# Tuning a nanobody against a Streptomyces PqqD family chaperone

The starting design was a 119-residue nanobody that lay across the strands of its target, a lasso peptide biosynthesis PqqD family chaperone from Streptomyces. All structures and binding effects here were computed rather than measured, and may be mistaken.

Target sequence: MSYSLAPHVAAAETDDGMVLLHETTGRYWMLNTTGAAVVRSLRQGKEVAEIVDELSARFSLDITRVTADVDALLKRLTEAGLVTR

Starting nanobody: QVQLQESGGGLVQPGGSLRLSCAASGFTLSGNTSYWVRQAPEKGLEWVSTIKPRSGRTYYKDSVKGRFTVSRDNAKNTLYLQMNSLKPEDAAQYYCATGPKDAWGKIYRGQGTQVTVSS

Folding the sequences together gives this model.
Amino acid sequence: MSYSLAPHVAAAETDDGMVLLHETTGRYWMLNTTGAAVVRSLRQGKEVAEIVDELSARFSLDITRVTADVDALLKRLTEAGLVTR
Amino acid sequence: QVQLQESGGGLVQPGGSLRLSCAASGFTLSGNTSYWVRQAPEKGLEWVSTIKPRSGRTYYKDSVKGRFTVSRDNAKNTLYLQMNSLKPEDAAQYYCATGPKDAWGKIYRGQGTQVTVSS
Repeated sequence: MSYSLAPHVAAAETDDGMVLLHETTGRYWMLNTTGAAVVRSLRQGKEVAEIVDELSARFSLDITRVTADVDALLKRLTEAGLVTR
Repeated sequence: QVQLQESGGGLVQPGGSLRLSCAASGFTLSGNTSYWVRQAPEKGLEWVSTIKPRSGRTYYKDSVKGRFTVSRDNAKNTLYLQMNSLKPEDAAQYYCATGPKDAWGKIYRGQGTQVTVSS
């Protein structure tokens, strides 16, 4: 299963995460460090399973919980028009 | 109604200075993190600086450290960006991005103000 940033969405790394801009609507979103890591991995072309594996290993967390958190984040980003499947 | 209005842009020679302003209404700047971001065709969107709520701690993109200063006047509910020693690479449309976040992290920006640096 794969996702990508929607067309006309720009991203900028900040001191504490990432800002996403939908260029046609002018809407901004602020992502924390974890959300920034997910979006950064999507921009690199990584699949969701790979992202989940990397985050689970990085934070020493249960993969089932990380999967649920990543899925919830991607659902929210999709609903906001920032990400597409 | 949340509104942000950037101003203070213009044409300046390399080495010159400009002070950008972002007047906010409908919320208090001091309770929210505020960012200056800029956008140029060849660079896309770049973060420039951050000022944190209440404490006012500041952070800068490495390429502007020592040249740019972000500040906040709480009485005027206005955010500033003092830009010194301007370079051609600083030319961009500058935006403040701030405001009360909704449950999804959405925040606001104004229409921006253009900074042009000519040789």

Numbering runs sequentially along each chain, not by an antibody scheme. In the binder's CDR3 loop, Gly105 and Ile107 formed backbone hydrogen bonds with Met30 and Tyr28 of a target strand. Binder framework residues Val37, Leu45 and Trp47 covered the adjoining surface, while CDR2 met the target's acidic loop at Asp15 and Asp16. Each candidate was made from the best design so far, called the parent.

## 1. A97W

Binder Ala97, at the base of CDR3, rested against target Tyr28. Relative to the parent, A97W weakened the predicted association and was dropped. The variant could not be placed reliably, but an indole may simply be too large for this space.

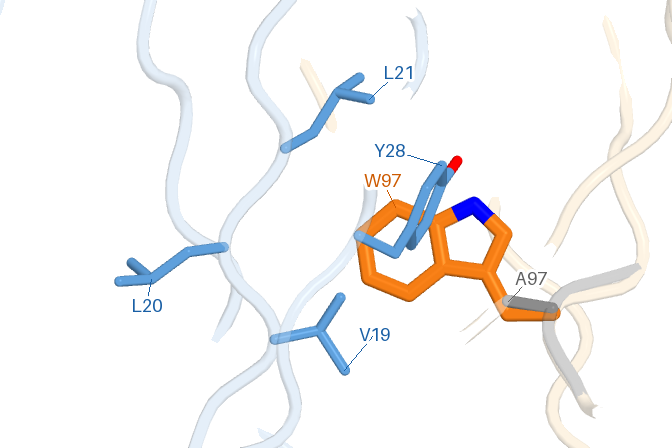
A97W laid onto the parent's pose, with the old side chain gray, the new one orange, and target Val19, Leu21 and Tyr28 blue. In every panel, a dashed line is a polar contact in that particular model; the discussion ignores those that don't recur across predictions.

## 2. K52N

Lys52 in CDR2 formed salt bridges with target Asp15 and Asp16. With K52N, the binder was predicted to grip the target worse, so lysine stayed. No dependable pose emerged; a short, neutral amide probably cannot replace a positive charge beside these carboxylates.

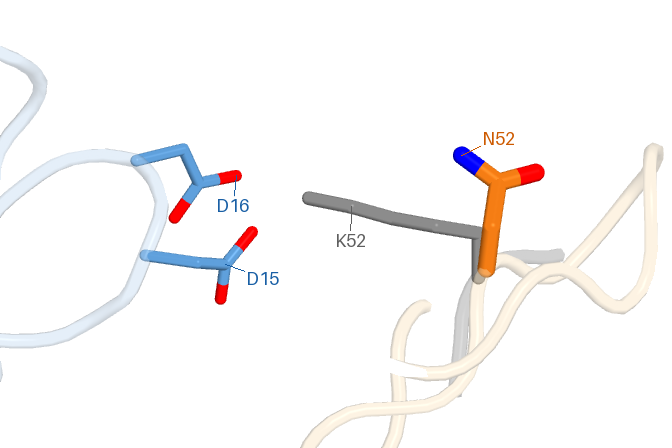
K52N laid onto the parent's pose, beside target Asp15 and Asp16.

## 3. W104L and K106E

In CDR3, Trp104 touched target Arg76, and Lys106 lay against target Arg27 and Trp29. The variant with W104L and K106E was computed to bind more strongly and became the parent.

Leu104 nestled among target Trp29, Leu31, Leu73, Arg76 and Leu77, with a backbone hydrogen bond to Arg76. Glu106 kept the Trp29 contact and formed a salt bridge with Arg27. A better fit between strand and helix and a complementary charge could both have helped, though their shares cannot be separated here.

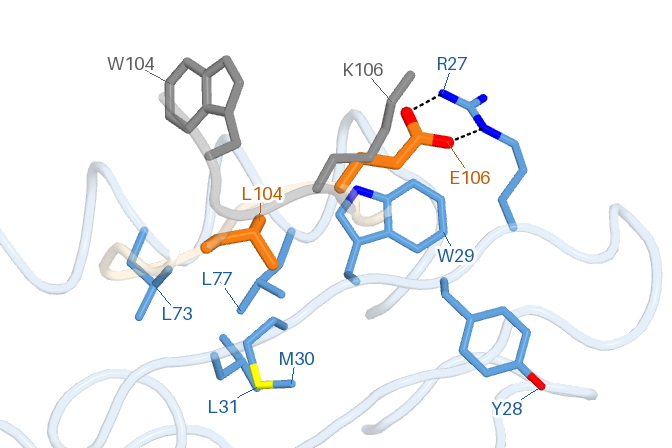
W104L and K106E, with the old binder laid onto the new pose, near target Arg27, Trp29, Leu31, Leu73 and Leu77.

## 4. I107L

Ile107 in CDR3 paired with the backbone of target Tyr28 and touched both Tyr28 and Met30. I107L greatly strengthened the modelled association and was carried forward. Leucine preserved those contacts and added target Trp29. Moving the branch point away from the backbone may have let the strands settle together better.

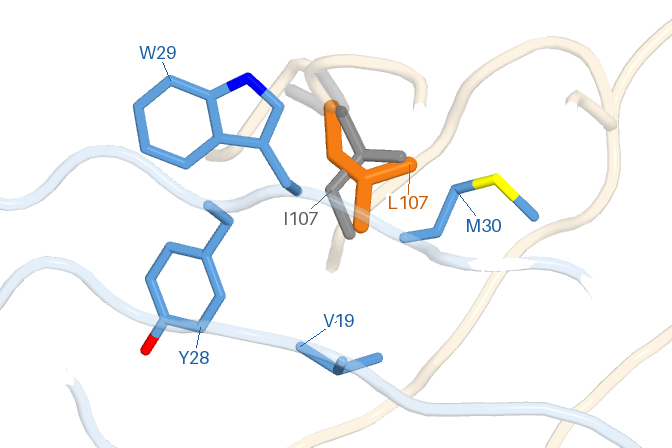
I107L beside target Val19, Tyr28, Trp29 and Met30.

## 5. L104D

Binder Leu104 occupied the pocket lined by target Trp29, Leu31, Arg76 and Leu77. With L104D, the predicted grip was worse, and the parent stood. Aspartate only grazed Trp29 and Arg76, suggesting that this greasy pocket disfavors a carboxylate despite the nearby arginine.

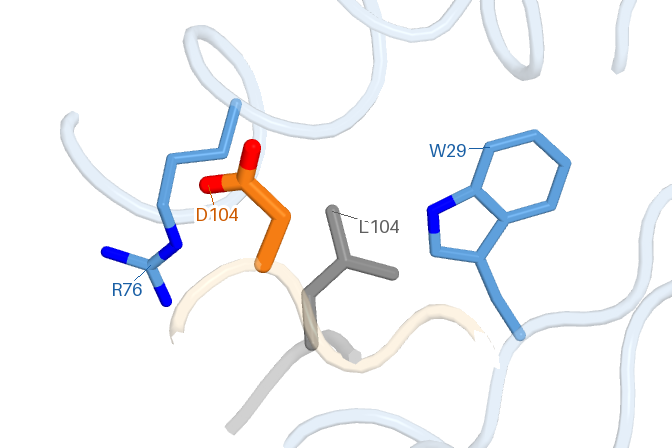
L104D, with the old binder laid onto the new pose, near target Trp29 and Arg76.

## 6. E106I

Glu106 in CDR3 paired its charge with target Arg27 and leaned on Trp29. The E106I variant was expected to bind far less strongly than the parent and was discarded. Isoleucine still touched Trp29 but lost the salt bridge, which points to charge as glutamate's main contribution.

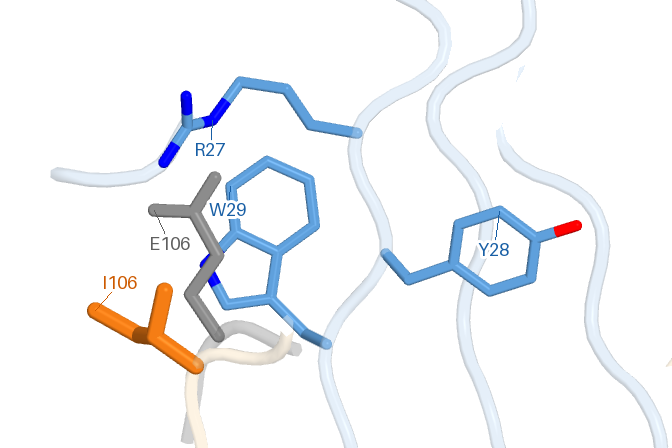
E106I beside target Arg27, Tyr28 and Trp29.

## 7. K101E, D102I and G105R

In CDR3, Lys101 and Asp102 formed salt bridges with target Asp16 and Arg76, respectively, while Gly105 bonded to the backbone of target Met30. Together, K101E, D102I and G105R sharply weakened the predicted association, and none was kept. No trustworthy pose was found. Removing the charge pairs is a plausible cause, but no single change can be blamed.

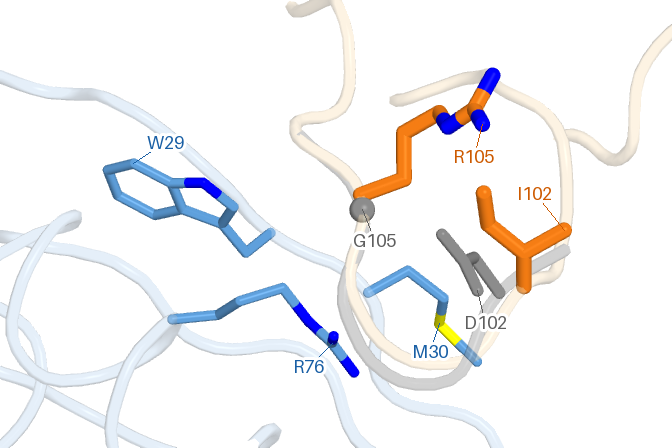
G105R and D102I near target Trp29, Met30 and Arg76.

## 8. L104I

Binder Leu104 sat against target Trp29, Leu31, Arg76 and Leu77. With L104I, the modelled grip was worse, so leucine remained. Isoleucine reached the same residues and kept the hydrogen bond to Arg76, so the contacts do not explain the loss. The pocket may be sensitive to side-chain shape.

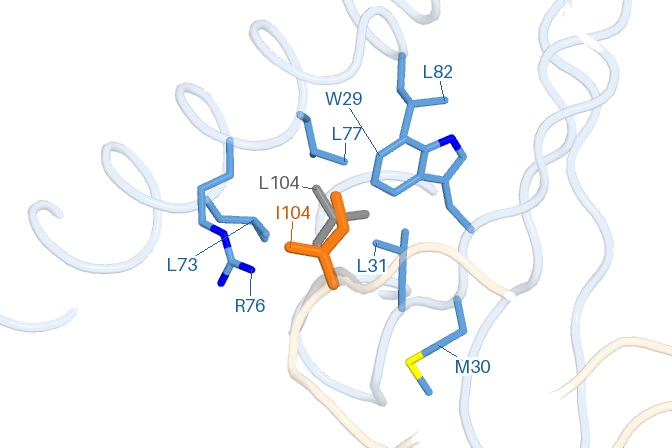
L104I among target Trp29, Leu31, Leu73, Arg76 and Leu77.

## 9. A103Q

Ala103 in CDR3 made a backbone hydrogen bond with target Asn32. The A103Q variant was predicted to bind more strongly and replaced the parent. Glutamine retained that bond, lay against target Asn32 and Leu73, and hydrogen-bonded to Thr34. Its length and polar tip probably engaged surface beyond alanine's reach.

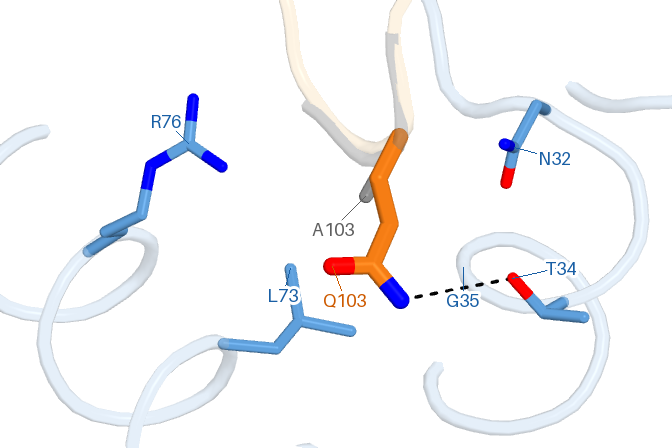
A103Q beside target Asn32, Thr34 and Leu73.

## 10. Y59L

Tyr59 in CDR2 rested on target Asp15. Relative to the parent, Y59L greatly weakened the computed association and was rejected. Leucine still touched Asp15, but binder Tyr35 and Leu45 lost some target contacts. The flat ring may help seat this side of the nanobody, although the local contact does not explain so large a drop.

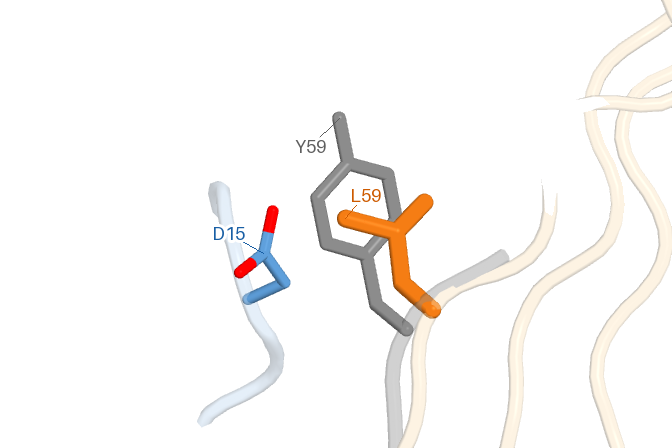
Y59L beside target Asp15.

## 11. K52R and G105T

Binder Lys52 bridged target Asp15 and Asp16, and binder Gly105 paired with the backbone of target Met30. With K52R and G105T, the predicted grip was about the same, and the parent was retained. Arginine kept the salt bridges and threonine the backbone bond. The changes may each have been neutral, or their effects may have cancelled.

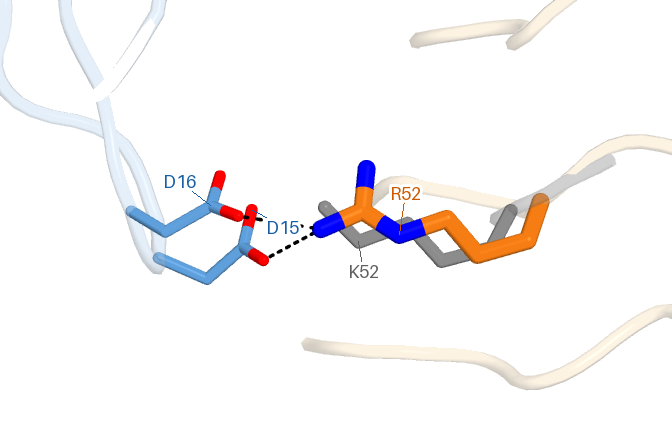
K52R beside target Asp15 and Asp16.

## 12. K101V, G105F and L107Y

In CDR3, Lys101 contacted target Asp16, Met30 and Asn32, Gly105 bonded to Met30, and Leu107 lay along target Tyr28 through Met30. The variant with K101V, G105F and L107Y was computed to bind far less strongly and was set aside.

Val101 made no lasting contact. Phe105 and Tyr107 kept their backbone bonds, but Tyr107 packed only against Met30. Lost contacts and added bulk could both have contributed.

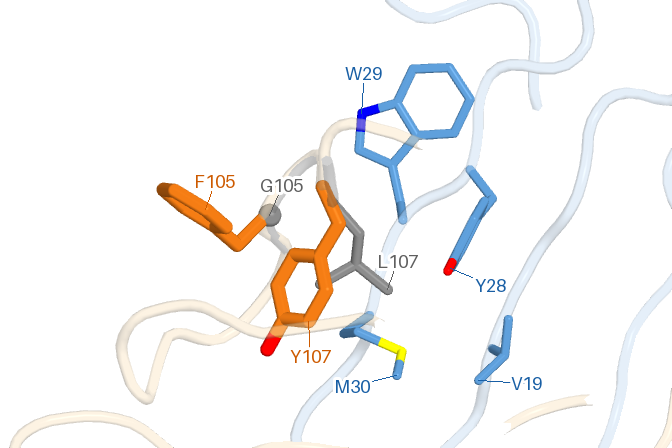
L107Y and G105F near target Val19, Tyr28, Trp29 and Met30.

## 13. G31E, P100Y and G105T

Gly31 in CDR1 had no consistent target contact; in CDR3, Pro100 brushed target Met30 and Gly105 bonded to its backbone. G31E, P100Y and G105T together strengthened the predicted association, and all were carried forward.

Neither Glu31 nor Tyr100 steadily touched the target, Thr105 kept the same bond, and binder Lys101 lost its salt bridge. The contacts therefore leave the gain unexplained, though the loop's preferred shape may have changed.

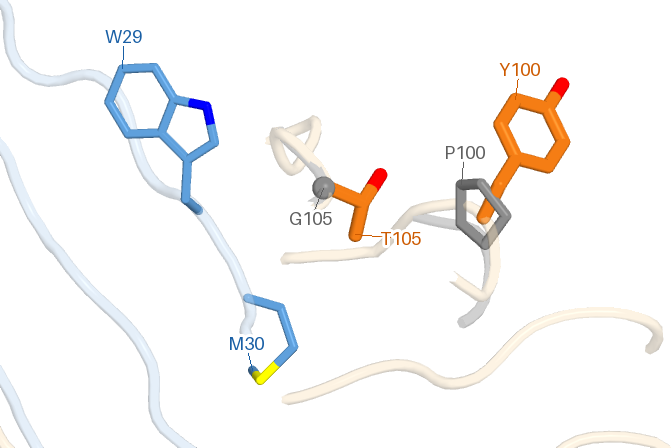
G105T and P100Y near target Trp29 and Met30.

## 14. L104K, T105E and L107V

Binder Leu104 filled the hydrophobic pocket, while Thr105 and Leu107 paired with target Met30 and Tyr28. With L104K, T105E and L107V, the modelled grip was far worse, and the parent stayed.

The pose shifted, leaving Lys104 skimming Met30 and Glu105 skimming Tyr28. Val107 held on to Tyr28 alone. Charged residues probably disrupted the pocket fit and strand pairing, though no change was isolated.

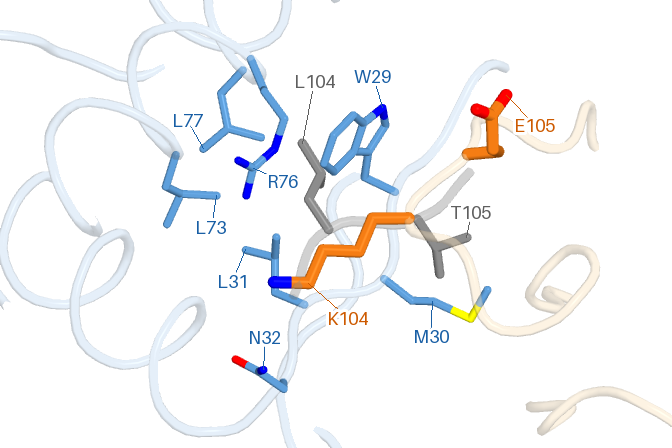
L104K and T105E near target Trp29, Met30, Leu31, Arg76 and Leu77.

## 15. T105G

Thr105 in CDR3 shared a backbone hydrogen bond with target Met30. The T105G variant was predicted to bind far less strongly than the parent, so threonine was kept.

Glycine made the same bond, so the contacts offer no explanation. Threonine favors extended strands and may hold the loop ready to pair. This reversal isolated its value in this parent, although it had brought no net gain alongside K52R in candidate 11.

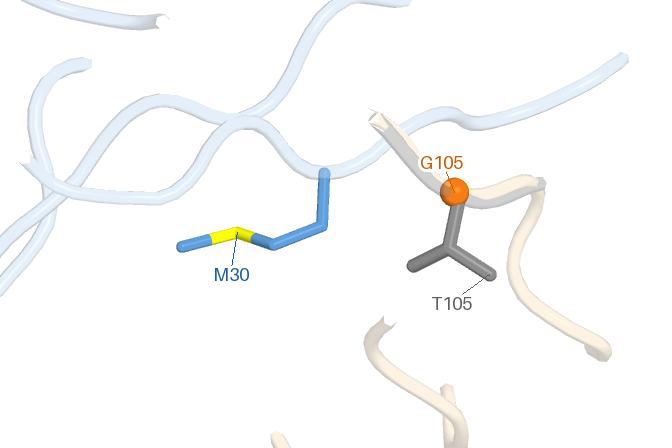
T105G beside target Met30.

## 16. Y59K, T105F and E106I

Binder Tyr59, Thr105 and Glu106 engaged target Asp15, Met30 and Arg27, respectively. Y59K, T105F and E106I greatly weakened the computed association and were not adopted. The pose was uncertain. Losing the Arg27 salt bridge probably contributed, as in candidate 6, but the other changes may also have hurt.

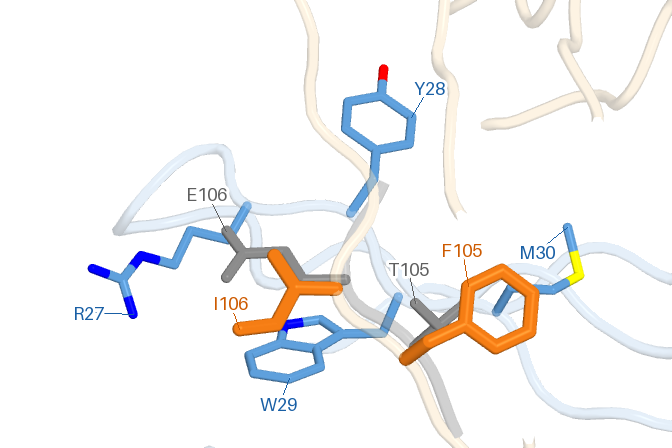
T105F and E106I near target Arg27, Tyr28, Trp29 and Met30.

## What this target wants from a binder

Candidate 13 was the best design, predicted to bind far more strongly than the start. It carried G31E, P100Y, A103Q, W104L, G105T, K106E and I107L.

Final nanobody: QVQLQESGGGLVQPGGSLRLSCAASGFTLSENTSYWVRQAPEKGLEWVSTIKPRSGRTYYKDSVKGRFTVSRDNAKNTLYLQMNSLKPEDAAQYYCATGYKDQLTELYRGQGTQVTVSS

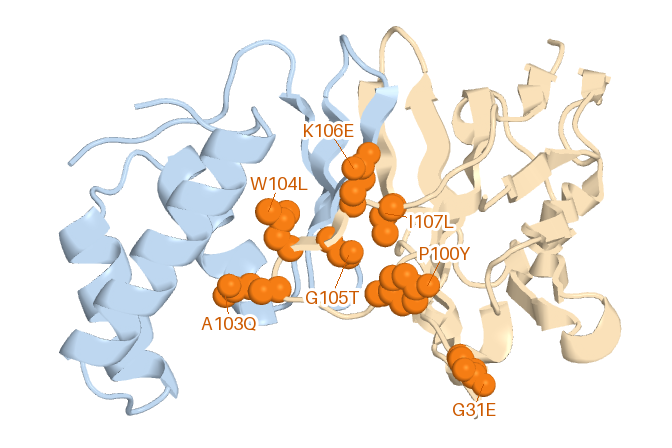
The final complex, with the target pale blue, the binder pale orange, and side chains that differ from the start as orange spheres.

The predictions favored a CDR3 that paired with the target's backbone from Tyr28 to Asn32. Along that binder segment, they preferred glutamine at 103 to reach target Thr34, leucine at 104 for the hydrophobic pocket, threonine over glycine at 105, glutamate at 106 opposite target Arg27, and leucine at 107. At the target's acidic loop, they favored a positive charge at binder position 52 and tyrosine at 59. Binder Val37, Leu45, Trp47, Asp102 and Arg109 also supported the modelled interface, but were never tested individually, and neither were G31E and P100Y.

The predictions argued against bulky tryptophan at binder position 97, a charge at 104, and removing the charges at 52 or 106. Even isoleucine fared worse than leucine at both 104 and 107, suggesting that shape mattered there as well as hydrophobicity.